Designing a helical minibinder for a DUF1667 protein

How do you cover greasy side chains when they sit among arginines and polar backbone groups? That was the problem posed by this site on a DUF1667 domain-containing protein from Eubacteriales, where strands, loops and a helix meet. Burying nonpolar surface generally pays, while burying a polar group without a partner costs. Nothing here was measured; every structure and outcome is a prediction.

Target sequence: MKRSRGEERKVMERRLICINCPRGCELIVETDDTSGAFISVEGSACIRGSSFALAEINRPERMMTSVVSIKGAKNCMLPVISRRPLPKAKIVEAVRAMRAITVDAPVHEGDIIARDIVGTGVDVIAARSL

Starting binder, 84 residues: GMSKIEFFEEMYSIADKQYQKYLEEYGDEEKAENIEMFFLALGNDYVNAGGKLSKKQLKKLAKEYLKEFKLDEKYYKIFEDFLN

The predicted pose of the binder on its target:
């Protein structure tokens, strides 16, 4: 951590692993200690790493992956995925909401399994056919 | 090779097992949830990356999640054993 004596401002350092490519760049992100605002990032091999870091600090989002129960198929669980990213903070709640769902085979990839998951406005679809 | 969806399914299975084990043993639901989140976050990141994360990337990511969720090193070891 570096401290600016003239402005009495402190920065915080966060380490992130970029998931946008196989290189797995370790990103060193500086944020303002008081506000949490993004200041800078080092370690990115491309613009996607910098964009990942900014998004992760300001508005972390992920596609939600989970499973639901399925009857009448050789498998007892059907993998599902959200149609769009959700707030990262909602992912665990969304995954758990899927535990209460049971569907009947046949199901085709892309079929809507649940609508408006956990109040996000995002639908969840079958990730494969069964 | 394991598909990205199969990888997530394995993480989900491990997460559920470790959650139930911790909850039964200690009764601390908040800690059990953090243990579950560790594995689910790894599985979900793998899917979000299109199944393209290397074992090295996954190990680095797991170490960061271990710190984030303030978890015992044994959960990292469980994940590492799964990768091997």

A script chose the swaps, all in the binder, and each candidate was built on the running best and compared with it.

Candidate 1. Y12F removed the hydroxyl from a helix 1 tyrosine that rested against target V67. In its presence, predicted binding appeared unaffected, so the starting design stayed. Phenylalanine kept the V67 contact, suggesting that the ring was what mattered.

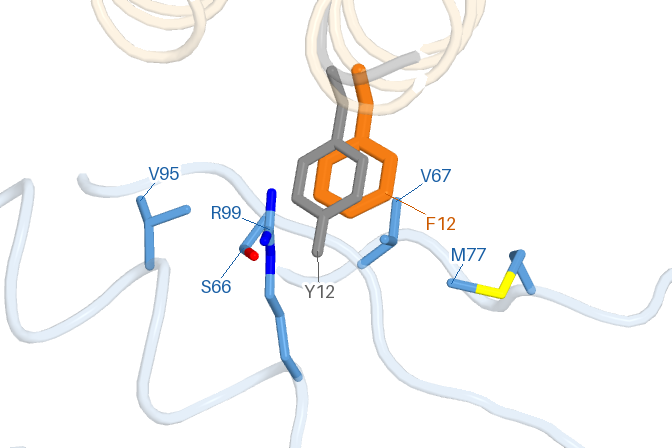
Y12F near target S66, V67 and V95, with the old side chain gray, the new one orange and target residues blue. Each close-up shows one of several predicted models, with close polar atoms joined by dashes; some don't hold up in repeat predictions, and the text doesn't count them.

Candidate 2. V47I/N48K changed neighbors in helix 2. V47 grazed target T65 and I81, while N48 lay against target R62 and M63 and hydrogen-bonded to the M63 backbone. Basically, the pair pushed predicted binding far downward and was dropped. No reliable placement emerged. A lysine beside an arginine, replacing a hydrogen-bonding amide, was a plausible cause, but neither swap was isolated.

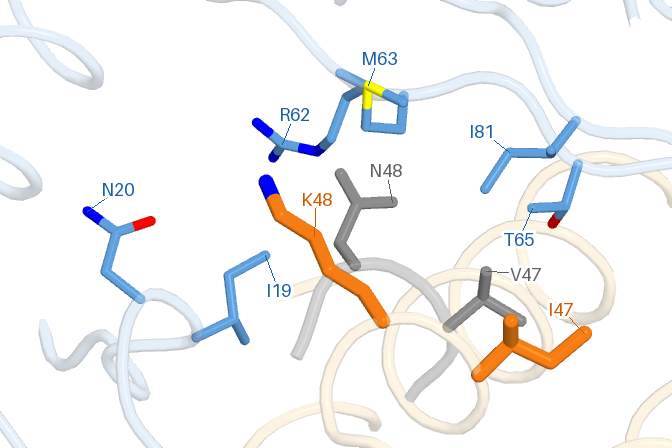
V47I/N48K near target I19, R62, M63, T65 and I81.

Candidate 3. E36D/Y65F shortened a helix 2 acid that formed salt bridges with target R96 and R99, and altered a helix 3 tyrosine that only brushed target R62 and K88. The computed consequence was little difference, and neither swap was kept. D36 preserved the bridges, while F65 made no lasting contact. Binder Y12, L40 and V47 gained packing, perhaps offsetting the loss of binder N44's hydrogen bond to the target T65 side chain.

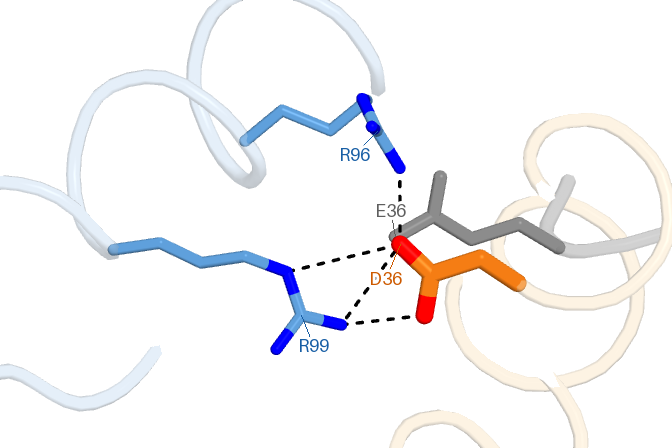
E36D with target R96 and R99.

Candidate 4. I5E/Y12F/Q57K touched helices 1 and 3. I5 sat on target P79 and Y12 on target V67, while Q57 lay along the target's P22, R23 and G24 and hydrogen-bonded to its C21 backbone. The set came out as affinity-reducing in the prediction and was discarded. The binder's position was too uncertain to read contacts. Y12F had been neutral alone, so suspicion fell on the other two.

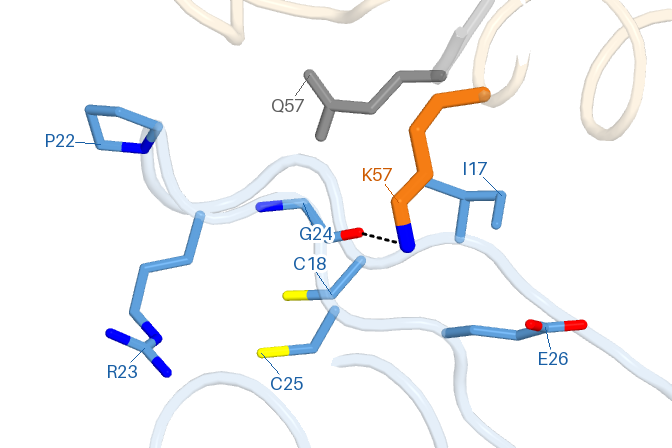
Q57K beside target I17, P22, R23 and G24.

Candidate 5. K67Y replaced a helix 3 lysine that had no persistent contact with the target. The prediction flagged it as a possible no-op for affinity, and it was left behind. Tyrosine found no regular partner either, which probably explained the indifference.

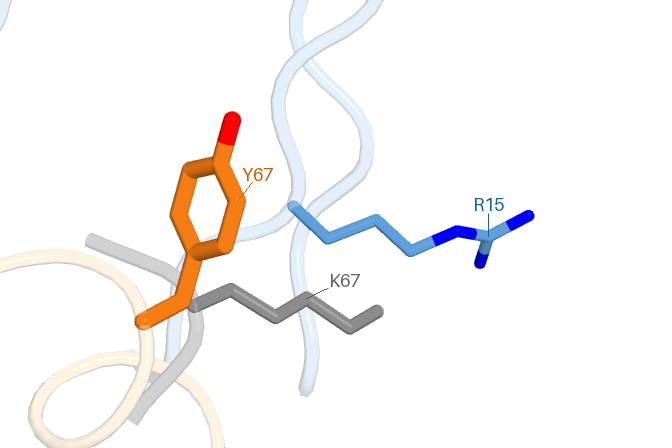
K67Y with target R15.

Candidate 6. Q57K was tried alone, replacing the glutamine that lay along the target's C21 to G24 loop. For this swap, predicted binding was higher, and it became the running best. K57 leaned on target I17 and G24 and hydrogen-bonded to the R23 and G24 backbone. Binder N48 also reached target I19, and binder A49 made a backbone-to-backbone hydrogen bond with it. Lysine's flexible stem and terminal amine seemed to suit the loop. In hindsight, I5E, a charge placed against a proline, was the likeliest liability in candidate 4.

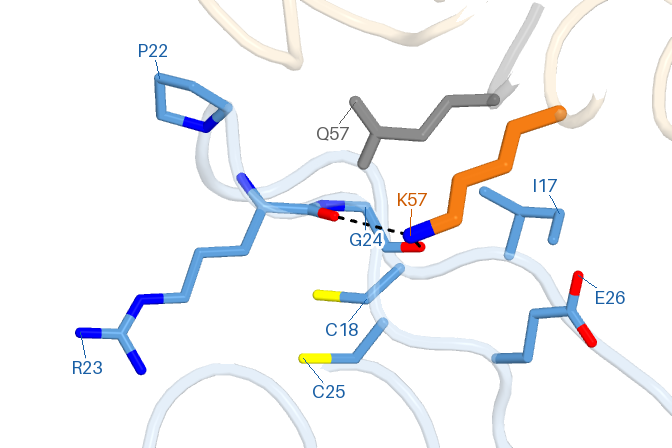
Q57K with target I17, R23, G24 and neighboring residues.

Candidate 7. F8Q replaced a helix 1 ring that covered target T65 and S66. With it, predicted binding appeared diminished, so F8 stayed. Glutamine touched and hydrogen-bonded to T65 but lost S66. That polar contact apparently did not repay the lost aromatic surface in this background.

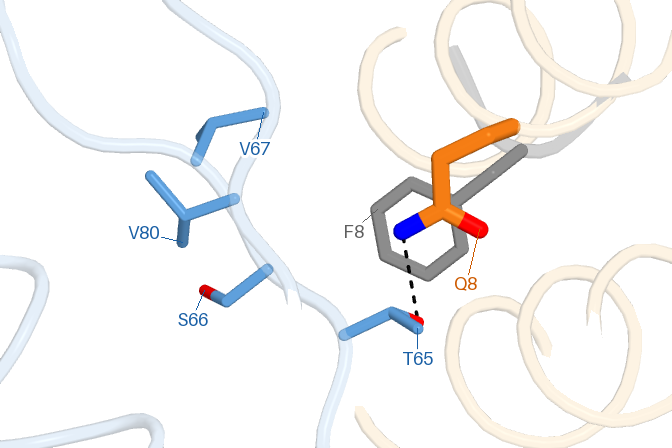
F8Q against target T65, S66 and V67.

Candidate 8. N44Y/N48Y put rings in place of two helix 2 asparagines. N44 hydrogen-bonded to the target's M63 and T65 backbone and T65 side chain; N48 bonded to the M63 backbone and touched target I19 and M63. Together they drove predicted binding sharply downward and were rejected. The complex had no dependable arrangement. The rings probably could not fit where small amides had met the backbone, though their separate effects were unknown.

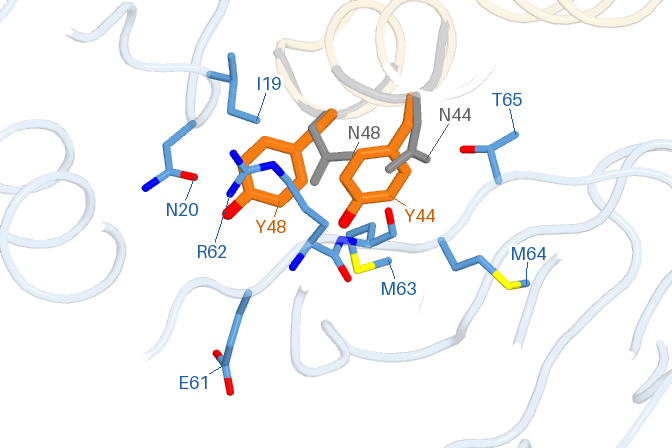
N44Y/N48Y laid onto the earlier design's pose, near target I19, R62, M63 and T65.

Candidate 9. F8Q/M37G/K60I spanned all three helices. F8 covered target T65 and S66, M37 touched target V92, and K60 formed a salt bridge with target E26. The modelled consequence was a gain, and all three were carried forward. Q8 hydrogen-bonded to both backbone and side chain of T65, G37 hardly reached V92, and I60 settled on target R15 and I17. Binder Y12 gained contacts with target S66, V95 and R99, while binder E9 and E33 lost salt bridges to target R128 and R96. Since F8Q alone had hurt, its companions probably compensated or changed its setting, but neither could be credited individually.

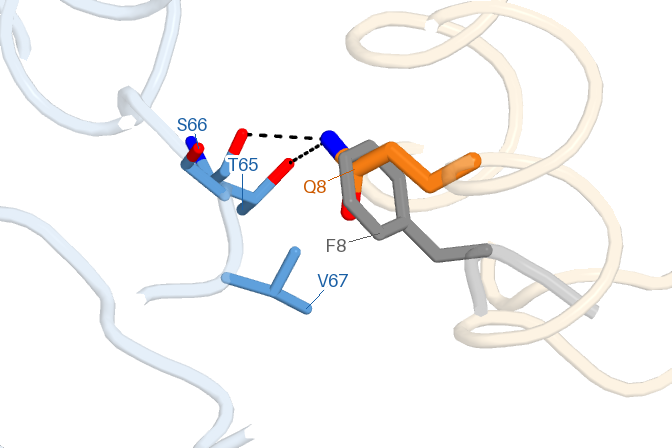
F8Q with target T65, S66 and V67.

Candidate 10. A41M lengthened a helix 2 alanine that scarcely reached target V92. It was predicted to be affinity-enhancing and joined the running best. Methionine nestled against K88, I91 and V92 on the target helix, and binder Y65 gained a hydrogen bond to target R62. The flexible nonpolar chain likely filled space that alanine had left empty.

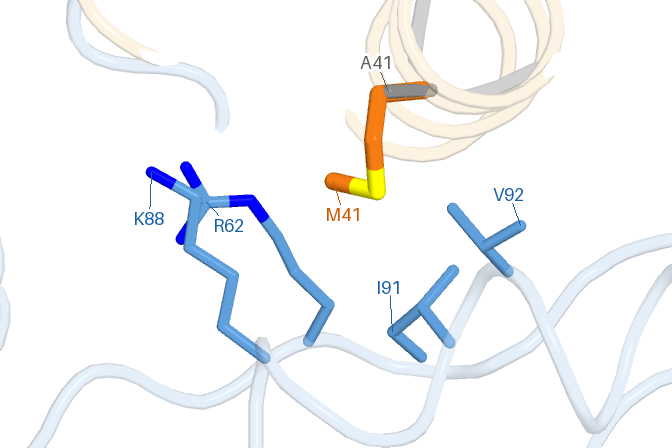
A41M among target R62, K88, I91 and V92.

Candidate 11. E33K reversed the charge of a helix 2 residue that by now only skimmed target R96. The prediction marked it as probably neutral for affinity, and E33 stayed. K33 touched R96 and made a hydrogen bond to it involving backbone, while binder M41 reached target R62. With the salt bridge already gone, there was presumably little to lose.

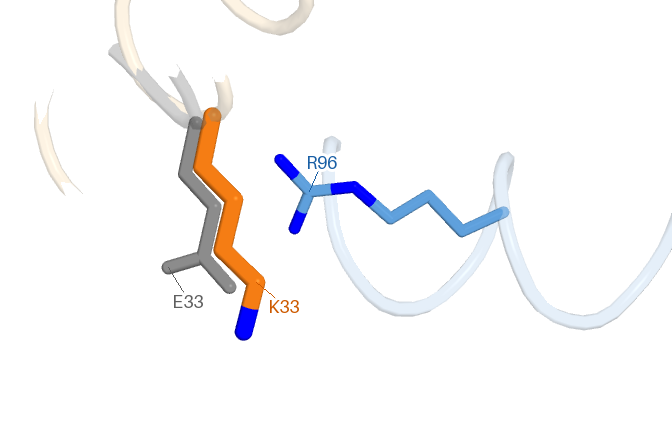
E33K beside target R96.

Candidate 12. D45V replaced a helix 2 acid that touched target I19 and formed a salt bridge with target R62. Predicted binding was lower, and the swap was dropped. Valine kept the I19 contact but could not pair with the arginine, the likely reason for the loss. Binder N48 also shifted from target I19 toward M63.

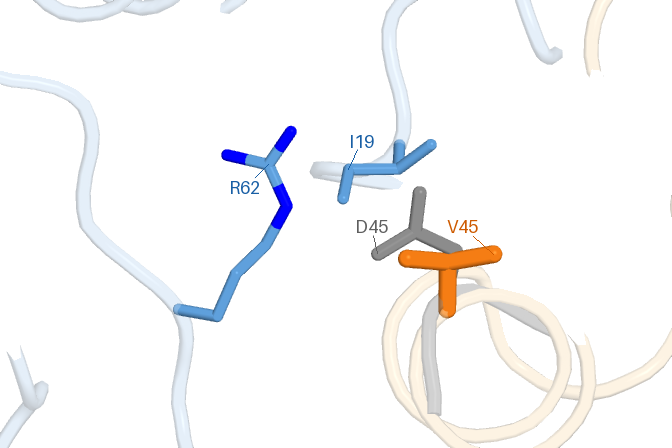
D45V with target I19 and R62.

Candidate 13. K57Y replaced the helix 3 lysine that touched target I17 and hydrogen-bonded to the target's R23 and G24 backbone. In its presence, modelled binding appeared weaker, so K57 remained. Tyrosine lay against target I17, G24 and E26 without those bonds, and binder N48, L61 and Y65 lost contacts too. Packing alone seemed a poor substitute for bonding to the loop.

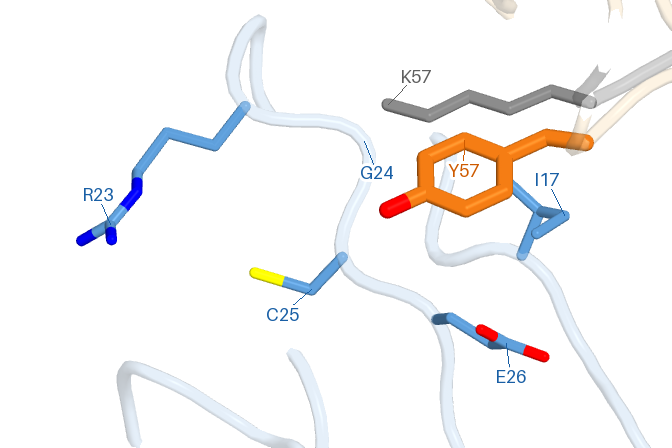
K57Y near target I17, R23, G24 and E26.

Candidate 14. E36W replaced the helix 2 glutamate paired with target R96 and R99. Basically, it moved predicted binding nowhere and was not adopted. Tryptophan spread over target V92, V95 and both arginines, while binder I5 left target P79. Broad packing may have roughly balanced the lost salt bridges.

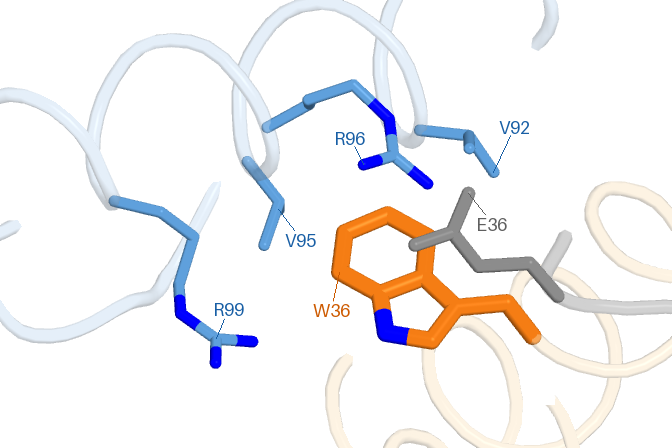
E36W against target V92, V95, R96 and R99.

Candidate 15. N44H altered the helix 2 amide that hydrogen-bonded to target M63 and T65 and now also touched target I91. The predicted consequence was a loss, and N44 stayed. Histidine kept the backbone bonds and added packing, but lost the bond to the T65 side chain. Binder I5, Q8 and N48 each gave up a contact, though N48 gained a bond to T65. The larger ring probably disturbed a close fit.

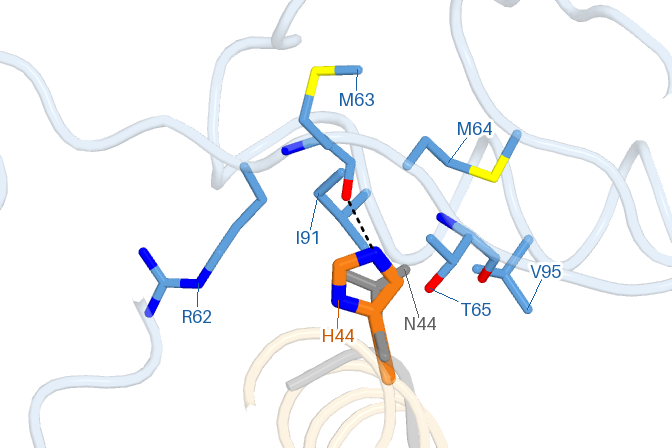
N44H among target R62, M63, M64, T65 and I91.

Candidate 16. E36Y/L61Y replaced the glutamate bridging target R96 and R99 and a helix 3 leucine resting on target I17. The pair was computed to be affinity-reducing and was set aside. Y36 touched R96 and hydrogen-bonded to R99. Y61 reached target I17 and I19 and bonded to target R62, while binder Y65 lost its own bond to R62 and binder N48 left I19. Position 36 had tolerated tryptophan, so crowding by Y61 was plausible but unproven.

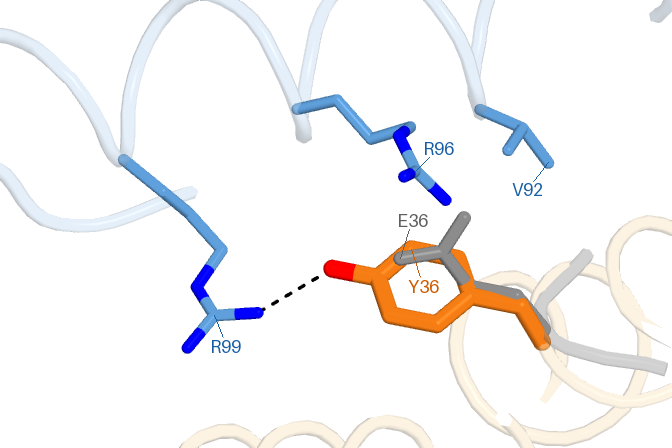
E36Y with target V92, R96 and R99.

Candidate 17. N44F/K56H changed the asparagine bonded to target M63 and T65, plus a helix 3 lysine at the fringe of target E26. The prediction flagged a large affinity loss, and neither was kept. F44 contacted target M64, T65, I91 and V95 but made no hydrogen bonds, and binder I5, M41 and V47 lost some packing. H56 stayed peripheral, so stranding the target's polar groups behind F44 was the likelier cause.

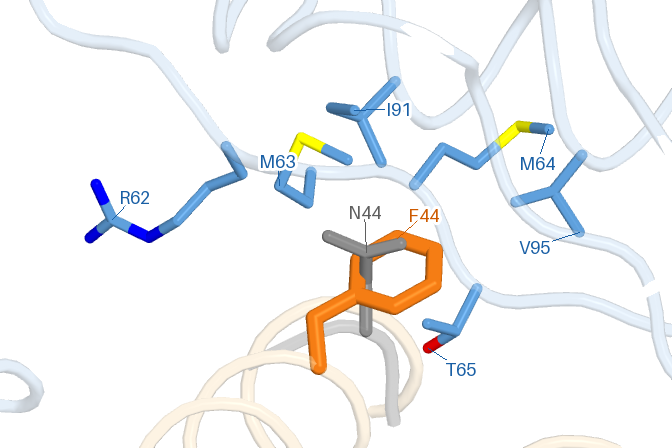
N44F among target M63, M64, T65, I91 and V95.

Candidate 18. Y12F/E64N changed the helix 1 tyrosine, now hydrogen-bonded to target S66 and touching target V67 and V95, and a helix 3 glutamate lying against target R15. For this pair, predicted binding was higher, and both entered the running best. F12 gave up the hydrogen bond but touched all three residues, while N64 bonded to the R15 backbone. That bond may have helped, but Y12F had been neutral only in an earlier background, so the credit stayed shared.

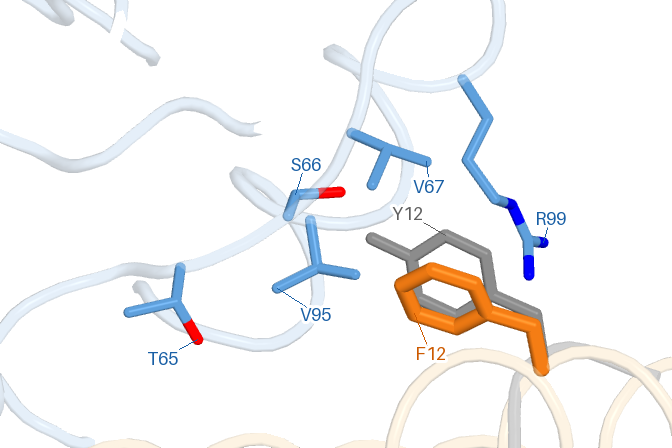
Y12F with target S66, V67, V95 and R99.

Candidate 19. D45W replaced the helix 2 aspartate that touched target I19 and paired with target R62. With it, predicted binding appeared greatly diminished, and D45 stayed. Tryptophan lay along target I17, C18 and I19 with no salt bridge. Binder N48 lost its I19 contact and binder A49 its backbone bond there. As with valine, the charge was gone, and the added bulk probably pried the helix from the loop.

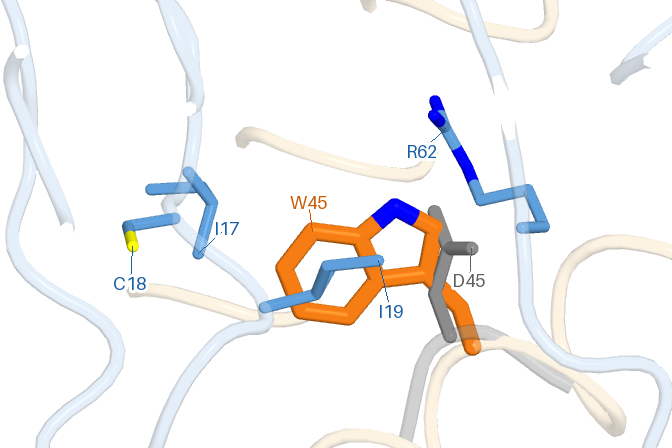
D45W near target I17, C18, I19 and R62.

The overall best was candidate 18, carrying F8Q/Y12F/M37G/A41M/Q57K/K60I/E64N. It was predicted to bind far better than the start, with a confidently modelled interface.

Final binder: GMSKIEFQEEMFSIADKQYQKYLEEYGDEEKAENIEGFFLMLGNDYVNAGGKLSKKKLKILAKNYLKEFKLDEKYYKIFEDFLN

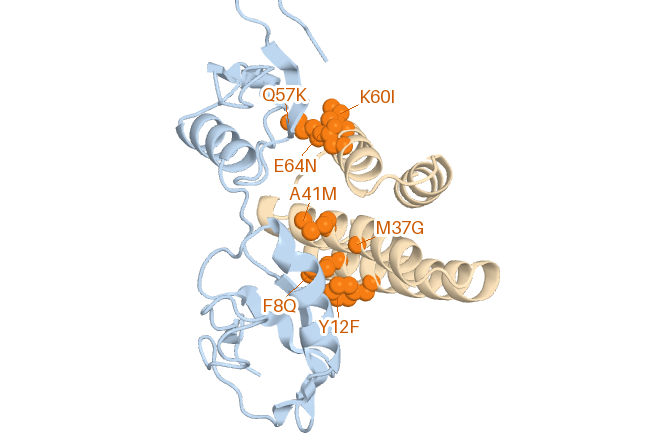
The whole final complex, with the target pale blue, the binder pale orange and side chains that differ from the start as orange spheres.

So what did this target want? The predictions favored a compact polar core on binder helix 2: asparagines at 44 and 48 to meet the target backbone at M63 and T65, and an acid at 45 for target R62. They also favored a lysine at binder 57 for the target's R23 and G24 backbone, and a flexible nonpolar chain at binder 41 for target I91 and V92.

Around that core, the favored design put binder I5 on target P79, an aromatic ring at binder 12 on target V67, and binder I60 and N64 along the target's R15 to I17 strand. I60 and N64, like Q8 and G37, were supported only in combination. Binder positions 33, 36 and 67 tolerated quite different side chains. The predictions argued against rings at binder 44 and 57, nonpolar replacements at 45, and probably lysine or tyrosine at 48 and an acid at 5. Extra bulk was favored where it seemed to fill a gap, and generally disfavored where it cost hydrogen bonds to the target's backbone.